# Side-chain changes in a minibinder against a Streptomyces tail assembly chaperone

The target is a tail assembly chaperone from Streptomyces.

Target sequence: MAILDFKALLAEAEKAPALELKGLKGETIKLRRFENLPGADFKSVLKYIDIIQSEKVSEEGKIDAMDKCLVAAADKKDGLRDALDKLPMSARNQVFTAWMEEGEAGNS

Starting binder sequence: MSELELMFLQFELAFLIKLARFARRLLEEGGSFFAEEVMDYYYNFHDRDPDVKDVMERAVREGRTDARELAEEVLRRKAA

A model of the two together, with the target as the first chain:
Amino acid sequence: MAILDFKALLAEAEKAPALELKGLKGETIKLRRFENLPGADFKSVLKYIDIIQSEKVSEEGKIDAMDKCLVAAADKKDGLRDALDKLPMSARNQVFTAWMEEGEAGNS
Amino acid sequence: MSELELMFLQFELAFLIKLARFARRLLEEGGSFFAEEVMDYYYNFHDRDPDVKDVMERAVREGRTDARELAEEVLRRKAA
Repeated sequence: MAILDFKALLAEAEKAPALELKGLKGETIKLRRFENLPGADFKSVLKYIDIIQSEKVSEEGKIDAMDKCLVAAADKKDGLRDALDKLPMSARNQVFTAWMEEGEAGNS
Repeated sequence: MSELELMFLQFELAFLIKLARFARRLLEEGGSFFAEEVMDYYYNFHDRDPDVKDVMERAVREGRTDARELAEEVLRRKAA
């Protein structure tokens, strides 16, 4: 007979590898890997990917959806949102690329 | 073809790859119900665009995981 402890499960999830960013106020922001997202954030990412695929959505809307994917992955969502809002596109793309490549270096 | 178009597609294909890997891991861990749900999401995105479908089916068969290369292939097919 096994007892599942949600507190212990959450603690193990926090140990999982994640991309770490330094926020504008010096705080550490973790971008969780897709497979380690809380269920609501997982569903949010799927919603925003659906928007990115849409031929009806402007380029600005797709960029906004990509930002929202990152925010869904973040442990400190407001801090990340503020930082992304202030970054030029070339710098935001570095964050997108880093998160897309995170987990690619690990074994599949 | 723009750099933004490549970036959007690369982002999408990277997530398709991540969904497929996640489902495989779930099956290996005995979580078949959740693995089926993840695969349903994968096919929902995969099946909307015949070029994506063709490229991803080949990529899975060949074990390719480079989202940029796959996105470039999709764009080449669309330009033809």

All structures and binding effects described here are computed predictions rather than measurements.

## p.Phe15Leu

The p.Phe15Leu mutant is built from the starting design and is predicted to bind about equally well. In the binder's first helix, Phe15 lies against target Phe34, Val45, Ile49 and Trp99. Leucine keeps all but Val45, so a smaller hydrophobic side chain seems sufficient for this nonpolar patch. The starting sequence remains the working design.

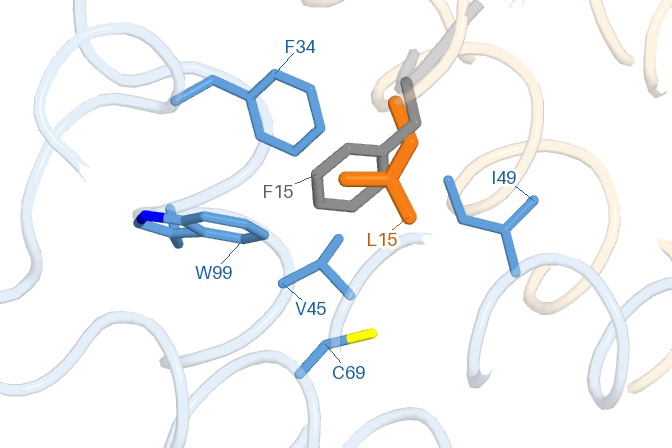
The p.Phe15Leu change, with the old side chain gray, the new one orange, and target Phe34, Val45, Ile49, Cys69 and Trp99 blue. Dashes in these pictures mark polar contacts in a single prediction; some don't hold up in repeat predictions, and the text doesn't count them.

## p.Tyr41Phe

Predicted affinity following p.Tyr41Phe stays near that of the working design. Tyr41, in the binder's second helix, touches target Phe42 and Leu46, whereas phenylalanine meets only Leu46. The hydroxyl appears to add little beside these hydrophobic residues, and the change is not kept.

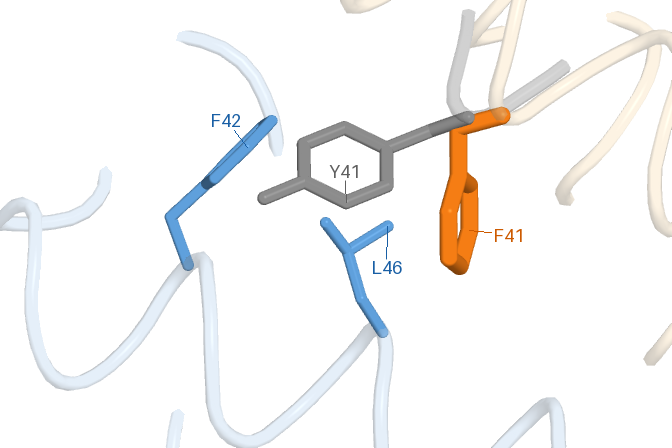
The p.Tyr41Phe change beside target Phe42 and Leu46.

## p.Gln10Glu + p.Phe11Ile

The p.Gln10Glu + p.Phe11Ile mutant is expected to bind more avidly than the working design. Binder position 10 moves from target Met100 to Thr97. At position 11, phenylalanine reaches target Ile49, Ile52, Met66, Cys69, Trp99 and Met100, while isoleucine touches just Met66 and Phe96.

Binder Leu4 gains target Met89 and binder Met7 gains target Ser90, suggesting that the first helix settles differently. This mutant alone cannot apportion the credit, and both changes are carried forward.

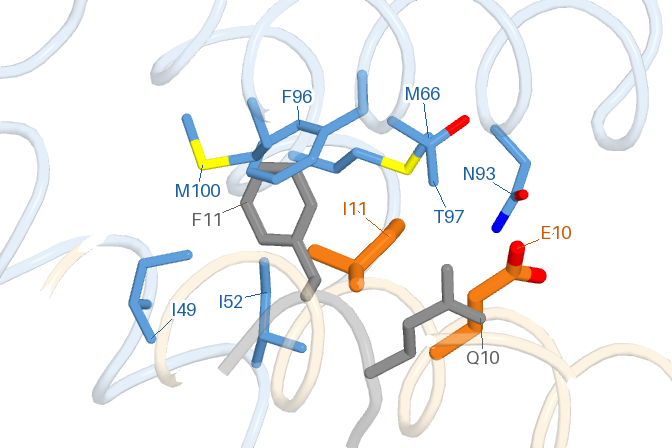
The p.Gln10Glu + p.Phe11Ile changes among target Ile49, Ile52, Met66, Asn93, Phe96, Thr97 and Met100.

## p.His46Arg

Modelled in complex with the target, p.His46Arg is seemingly a stronger binder than the working design. Neither side chain at this second-helix position makes lasting contact with the target. Binder Ile11 newly touches target Asn93, but the contacts do not readily explain the gain. Arg46 joins the working design.

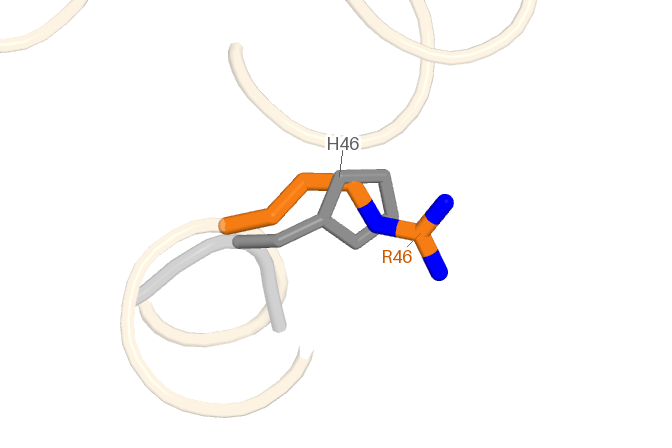
The p.His46Arg change, with no target residue near enough to draw.

## p.Glu12Ala

Against the working design, p.Glu12Ala is predicted to be far weaker. Both glutamate and alanine touch target Gln53 from the first helix, but only glutamate can offer it a side-chain hydrogen bond, as it does in the starting complex. Binder Leu4 also loses target Met89, and binder Met7 loses target Ser90 and its backbone hydrogen bond to Asn93. Glu12 may therefore help seat the helix, and it stays.

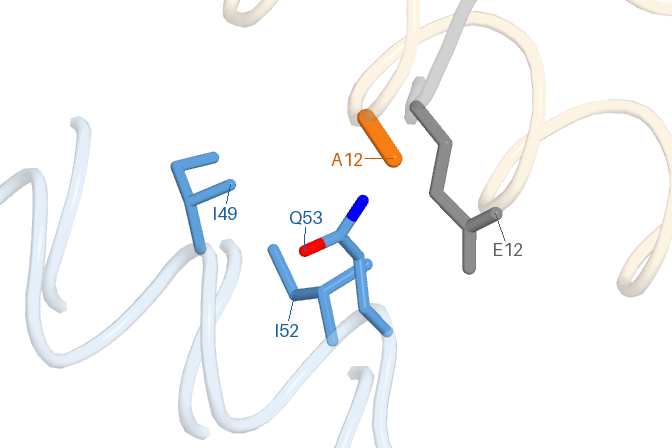
The p.Glu12Ala change near target Ile49, Ile52 and Gln53.

## p.Phe22Lys + p.Thr65Gln

What p.Phe22Lys + p.Thr65Gln produces is much weaker predicted binding than that of the working design. Lysine, like the first-helix phenylalanine it replaces, rests against target Glu35, forming no salt bridge despite the opposite charges. In a binder loop, Gln65 only grazes target Ser108, which Thr65 contacts. The salt bridge from binder Arg21 to target Glu101 also disappears. Either change could be responsible, and neither is kept.

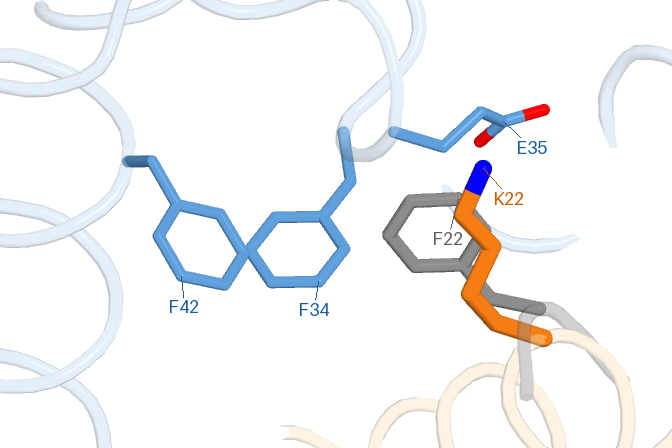
The p.Phe22Lys change with target Phe34, Glu35 and Phe42.

## p.Tyr41Trp + p.Phe45Val

Built from the working design, p.Tyr41Trp + p.Phe45Val is computed to be much the weaker binder. In the second helix, Phe45 spans target Leu46, Ile49, Asp50 and Gln53, and its backbone hydrogen-bonds to Gln53. Valine merely touches Gln53, while binder Trp41 keeps target Leu46 but loses Phe42. Losing the broad ring at position 45 is a plausible cause, although it is not tested alone. Both changes are dropped.

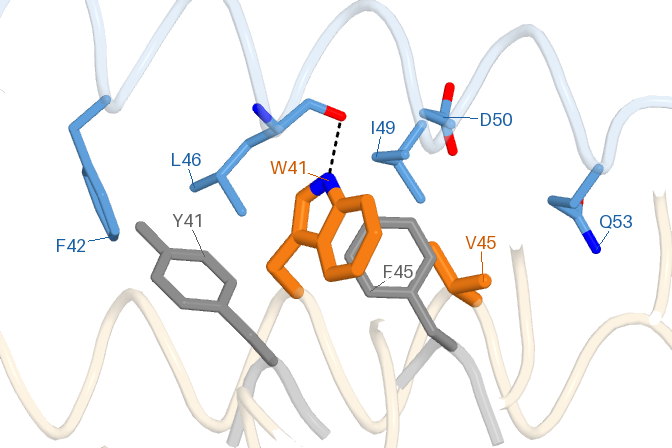
The p.Tyr41Trp + p.Phe45Val changes along target Phe42, Leu46, Ile49, Asp50 and Gln53.

## p.Ala67Arg

Predicted affinity following p.Ala67Arg falls sharply relative to the working design. Ala67, in the binder's fourth helix, has no stable target partner, whereas arginine reaches target Thr97 and hydrogen-bonds to it. Meanwhile, binder Leu4 and Met7 lose interactions around target Met89, Ser90 and Asn93. The long side chain may gain its bond by disturbing the first helix. Alanine is retained.

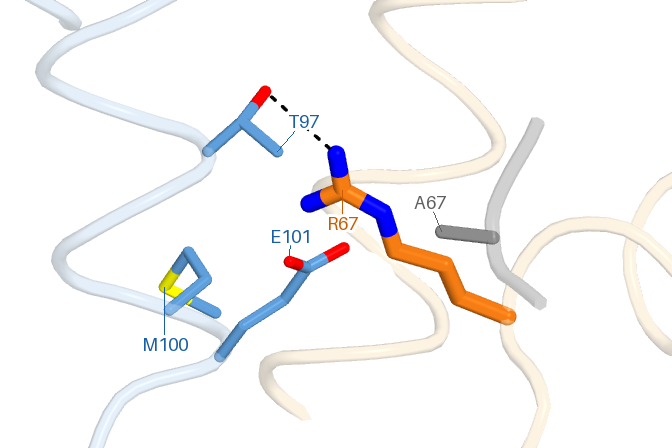
The p.Ala67Arg change near target Thr97, Met100 and Glu101.

## p.Ile11Trp

The p.Ile11Trp mutant is expected to bind far less avidly than the working design. Binder Ile11 sits against target Met66, Asn93 and Phe96. Tryptophan keeps the hydrophobic partners and hydrogen-bonds to Asn93, but the backbone of binder Met7 loses its own bond to that residue, and binder Leu4 leaves target Glu59. The indole is probably too bulky for this arrangement and is not adopted.

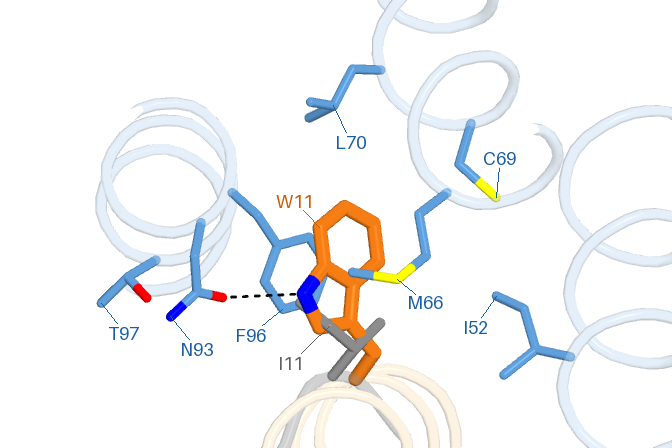
The p.Ile11Trp change among target Ile52, Met66, Cys69, Leu70, Asn93, Phe96 and Thr97.

## p.Ile11Tyr

In the modelled complex, p.Ile11Tyr appears a much weaker binder than the working design. Tyrosine likewise retains target Met66 and Phe96 and adds a hydrogen bond to Asn93. Binder Met7 again loses its backbone bond, and contacts with target Met89 and Ser90 vanish. A new polar interaction seemingly cannot repay the cost of fitting a large ring here, so isoleucine stays.

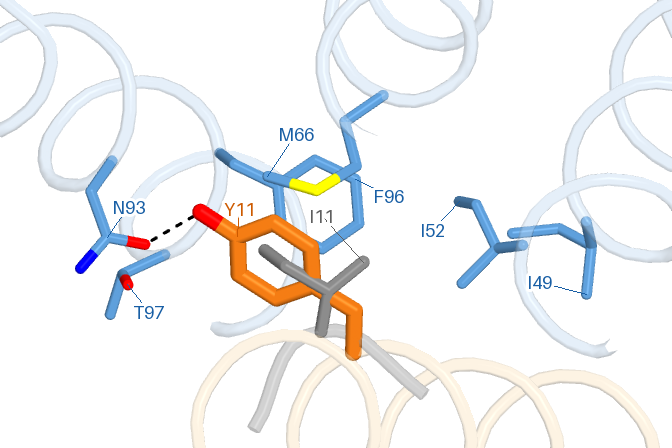
The p.Ile11Tyr change with target Ile49, Ile52, Met66, Asn93, Phe96 and Thr97.

## p.Ile11Phe

Set against the working design, the reversion p.Ile11Phe is weaker in prediction. Phenylalanine regains its wide hydrophobic reach, including target Ile49, Ile52, Cys69 and Trp99, yet binder Leu4 and Met7 lose interactions with target Met89, Ser90 and Asn93.

Because binder Glu10 remains in place, this mutant isolates a benefit of Ile11, which is kept. Every aromatic replacement costs the Met7 backbone bond, suggesting that the seating of the helix matters more than the reach of one side chain.

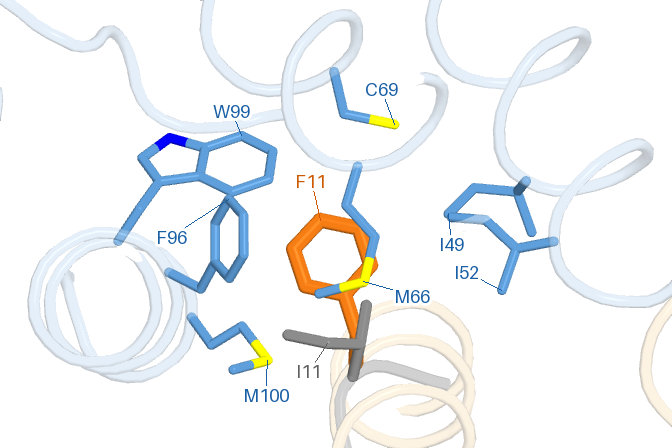
The p.Ile11Phe change among target Ile49, Ile52, Met66, Cys69, Phe96, Trp99 and Met100.

## p.Leu4Ala + p.Arg25Leu

The pair p.Leu4Ala + p.Arg25Leu produces weaker computed binding than the working design. At one end of the first helix, alanine keeps target Met89 but loses leucine's contact with Glu59. At the other, leucine cannot replace the salt bridges from Arg25 to target Glu35 and Glu104, and it finds no lasting partner. Lost packing and lost charge pairing may both contribute. Neither change is carried forward.

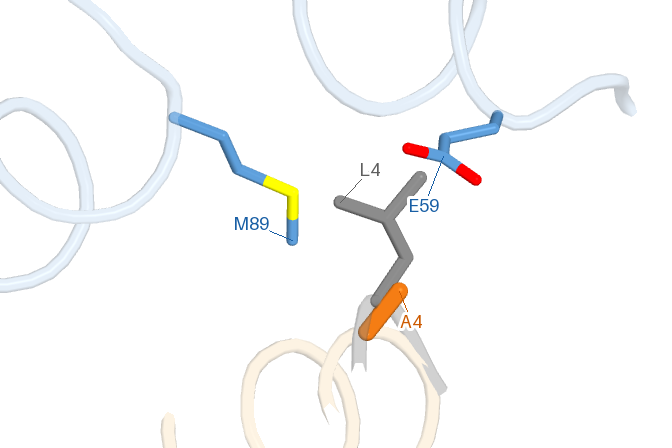
The p.Leu4Ala change beside target Glu59 and Met89.

## p.Phe22Leu

The p.Phe22Leu mutant is made from the working design and is predicted to be the stronger binder. Leucine preserves the contact with target Glu35, so the differences lie nearby. The binder's own Phe34 now reaches Glu35, and binder Arg21 gains a hydrogen bond to the backbone of target Glu104, although binder Lys18 loses its bonds to the backbone of target Met100 and Glu102.

A smaller side chain that is still nonpolar may let its neighbors settle more favorably. Leu22 enters the working design.

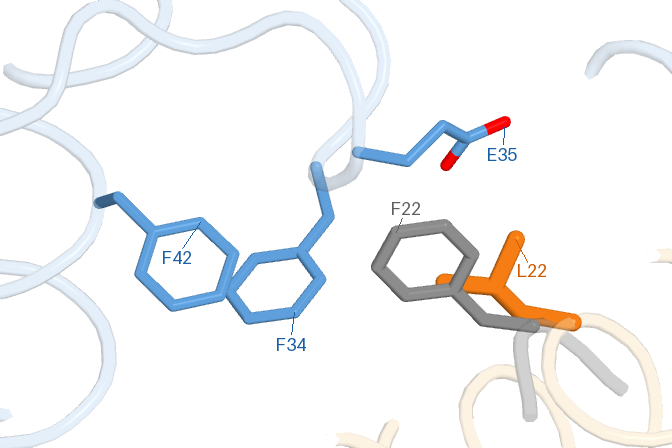
The p.Phe22Leu change with target Phe34, Glu35 and Phe42.

## p.Arg21Asn

With the working design as reference, predicted affinity decreases following p.Arg21Asn. From the first helix, Arg21 lies along target Glu104 and hydrogen-bonds to the backbone of Glu104 and Asn107 in the target's terminal loop. Asparagine scarcely reaches Glu104, and binder Arg24 loses its bond to the backbone of target Ser108. Asparagine is polar but probably too short, so arginine stays.

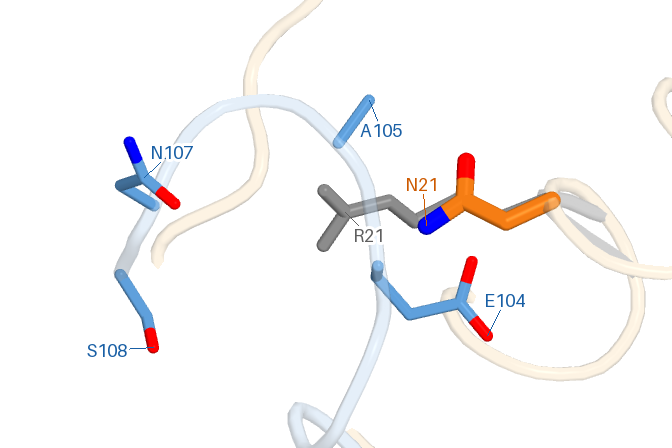
The p.Arg21Asn change near target Glu104, Ala105, Asn107 and Ser108.

## p.Arg21Trp

The p.Arg21Trp mutant is expected to bind less avidly than the working design. Tryptophan only brushes target Glu104, and the same hydrogen bonds to the loop are lost. Size alone thus seems no substitute for arginine's flexible reach, positive charge and hydrogen-bond donors. The working design is unchanged.

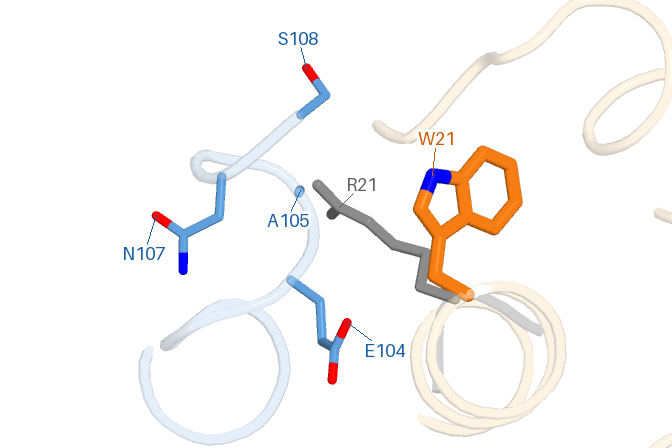
The p.Arg21Trp change beside target Glu104, Ala105, Asn107 and Ser108.

## p.Leu19Arg + p.Tyr41His

As modelled, p.Leu19Arg + p.Tyr41His is seemingly a far weaker binder than the working design. Binder Leu19 ordinarily contacts target Phe34, and binder Tyr41 covers target Phe42 and Leu46. The mutant cannot be placed reliably on the target, so its contacts are unknown. Charged or polar groups would plausibly suit this hydrophobic surface poorly, but neither change can be singled out, and both are discarded.

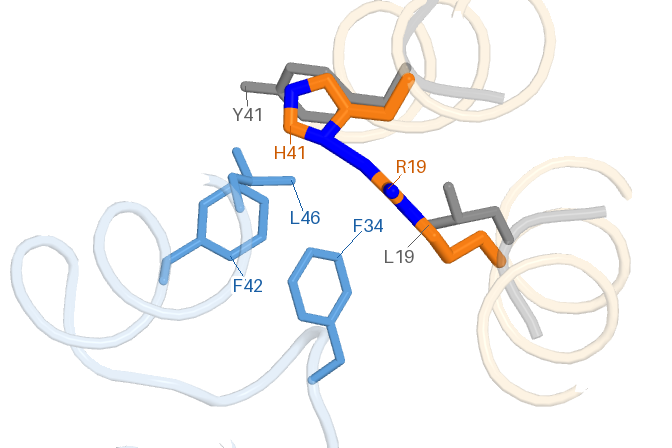
The p.Leu19Arg + p.Tyr41His mutant laid onto the working design's pose, with target Phe34, Phe42 and Leu46.

## p.Phe45His + p.Arg58Glu

Compared with the working design, p.Phe45His + p.Arg58Glu is predicted to be weaker. Histidine hydrogen-bonds to target Asp50 and Gln53 but gives up phenylalanine's contacts with Leu46 and Ile49. Position 58, in the binder's third helix, has no persistent target contact with either side chain. Lost hydrophobic cover is a likely explanation, though the charge reversal may also matter. Neither change is kept.

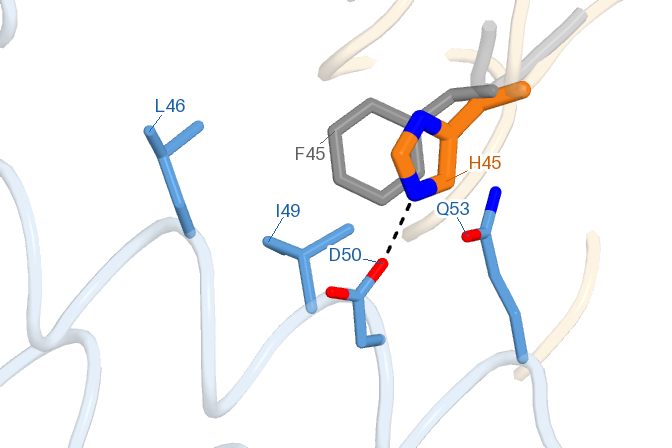
The p.Phe45His change along target Leu46, Ile49, Asp50 and Gln53.

## The final design

The best design carries p.Gln10Glu + p.Phe11Ile + p.Phe22Leu + p.His46Arg. It is predicted to bind far better than the starting design, and its interface is modelled with confidence.

Final binder sequence: MSELELMFLEIELAFLIKLARLARRLLEEGGSFFAEEVMDYYYNFRDRDPDVKDVMERAVREGRTDARELAEEVLRRKAA

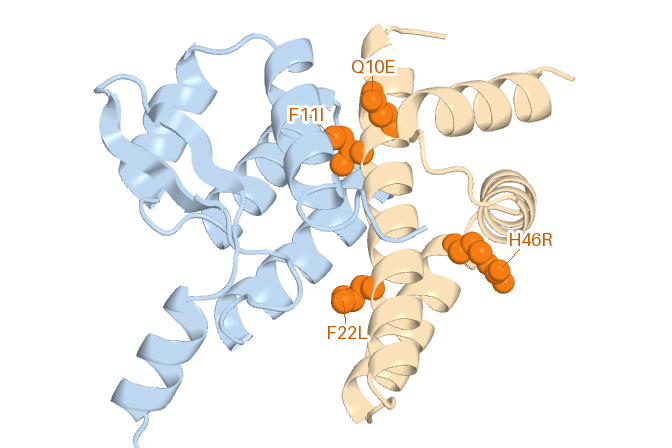
The whole final complex, with the target pale blue, the binder pale orange, and side chains that differ from the start as orange spheres.

## What the target asks of a binder

The predictions favor a hydrophobic face across the binder's first two helices. Binder Leu4, Met7 and Phe8 meet the target helices bearing Glu59 and Asn93, and position 11 does better with compact isoleucine than with any aromatic residue tried. Binder position 15 accepts phenylalanine or leucine, position 41 accepts tyrosine or phenylalanine, and position 22 favors leucine. Binder Leu19 and Phe45 seem worth preserving, although that evidence comes from paired changes.

Around this face, the favored designs keep binder Glu12 beside target Gln53, binder Arg21 along the terminal loop, and binder Arg25 and Arg48 paired with acidic target residues. Arg46 helps the binder without a clear structural reason, and its Glu10 is never tested alone.

The predictions argue against shortening Glu12 to alanine, replacing Arg21, placing arginine at binder position 67 or, more tentatively, making the hydrophobic face polar. Added contacts are not sufficient in themselves: the mutants that gain a hydrogen bond while giving up existing packing at the start of the first helix or at position 45 are predicted to bind more weakly.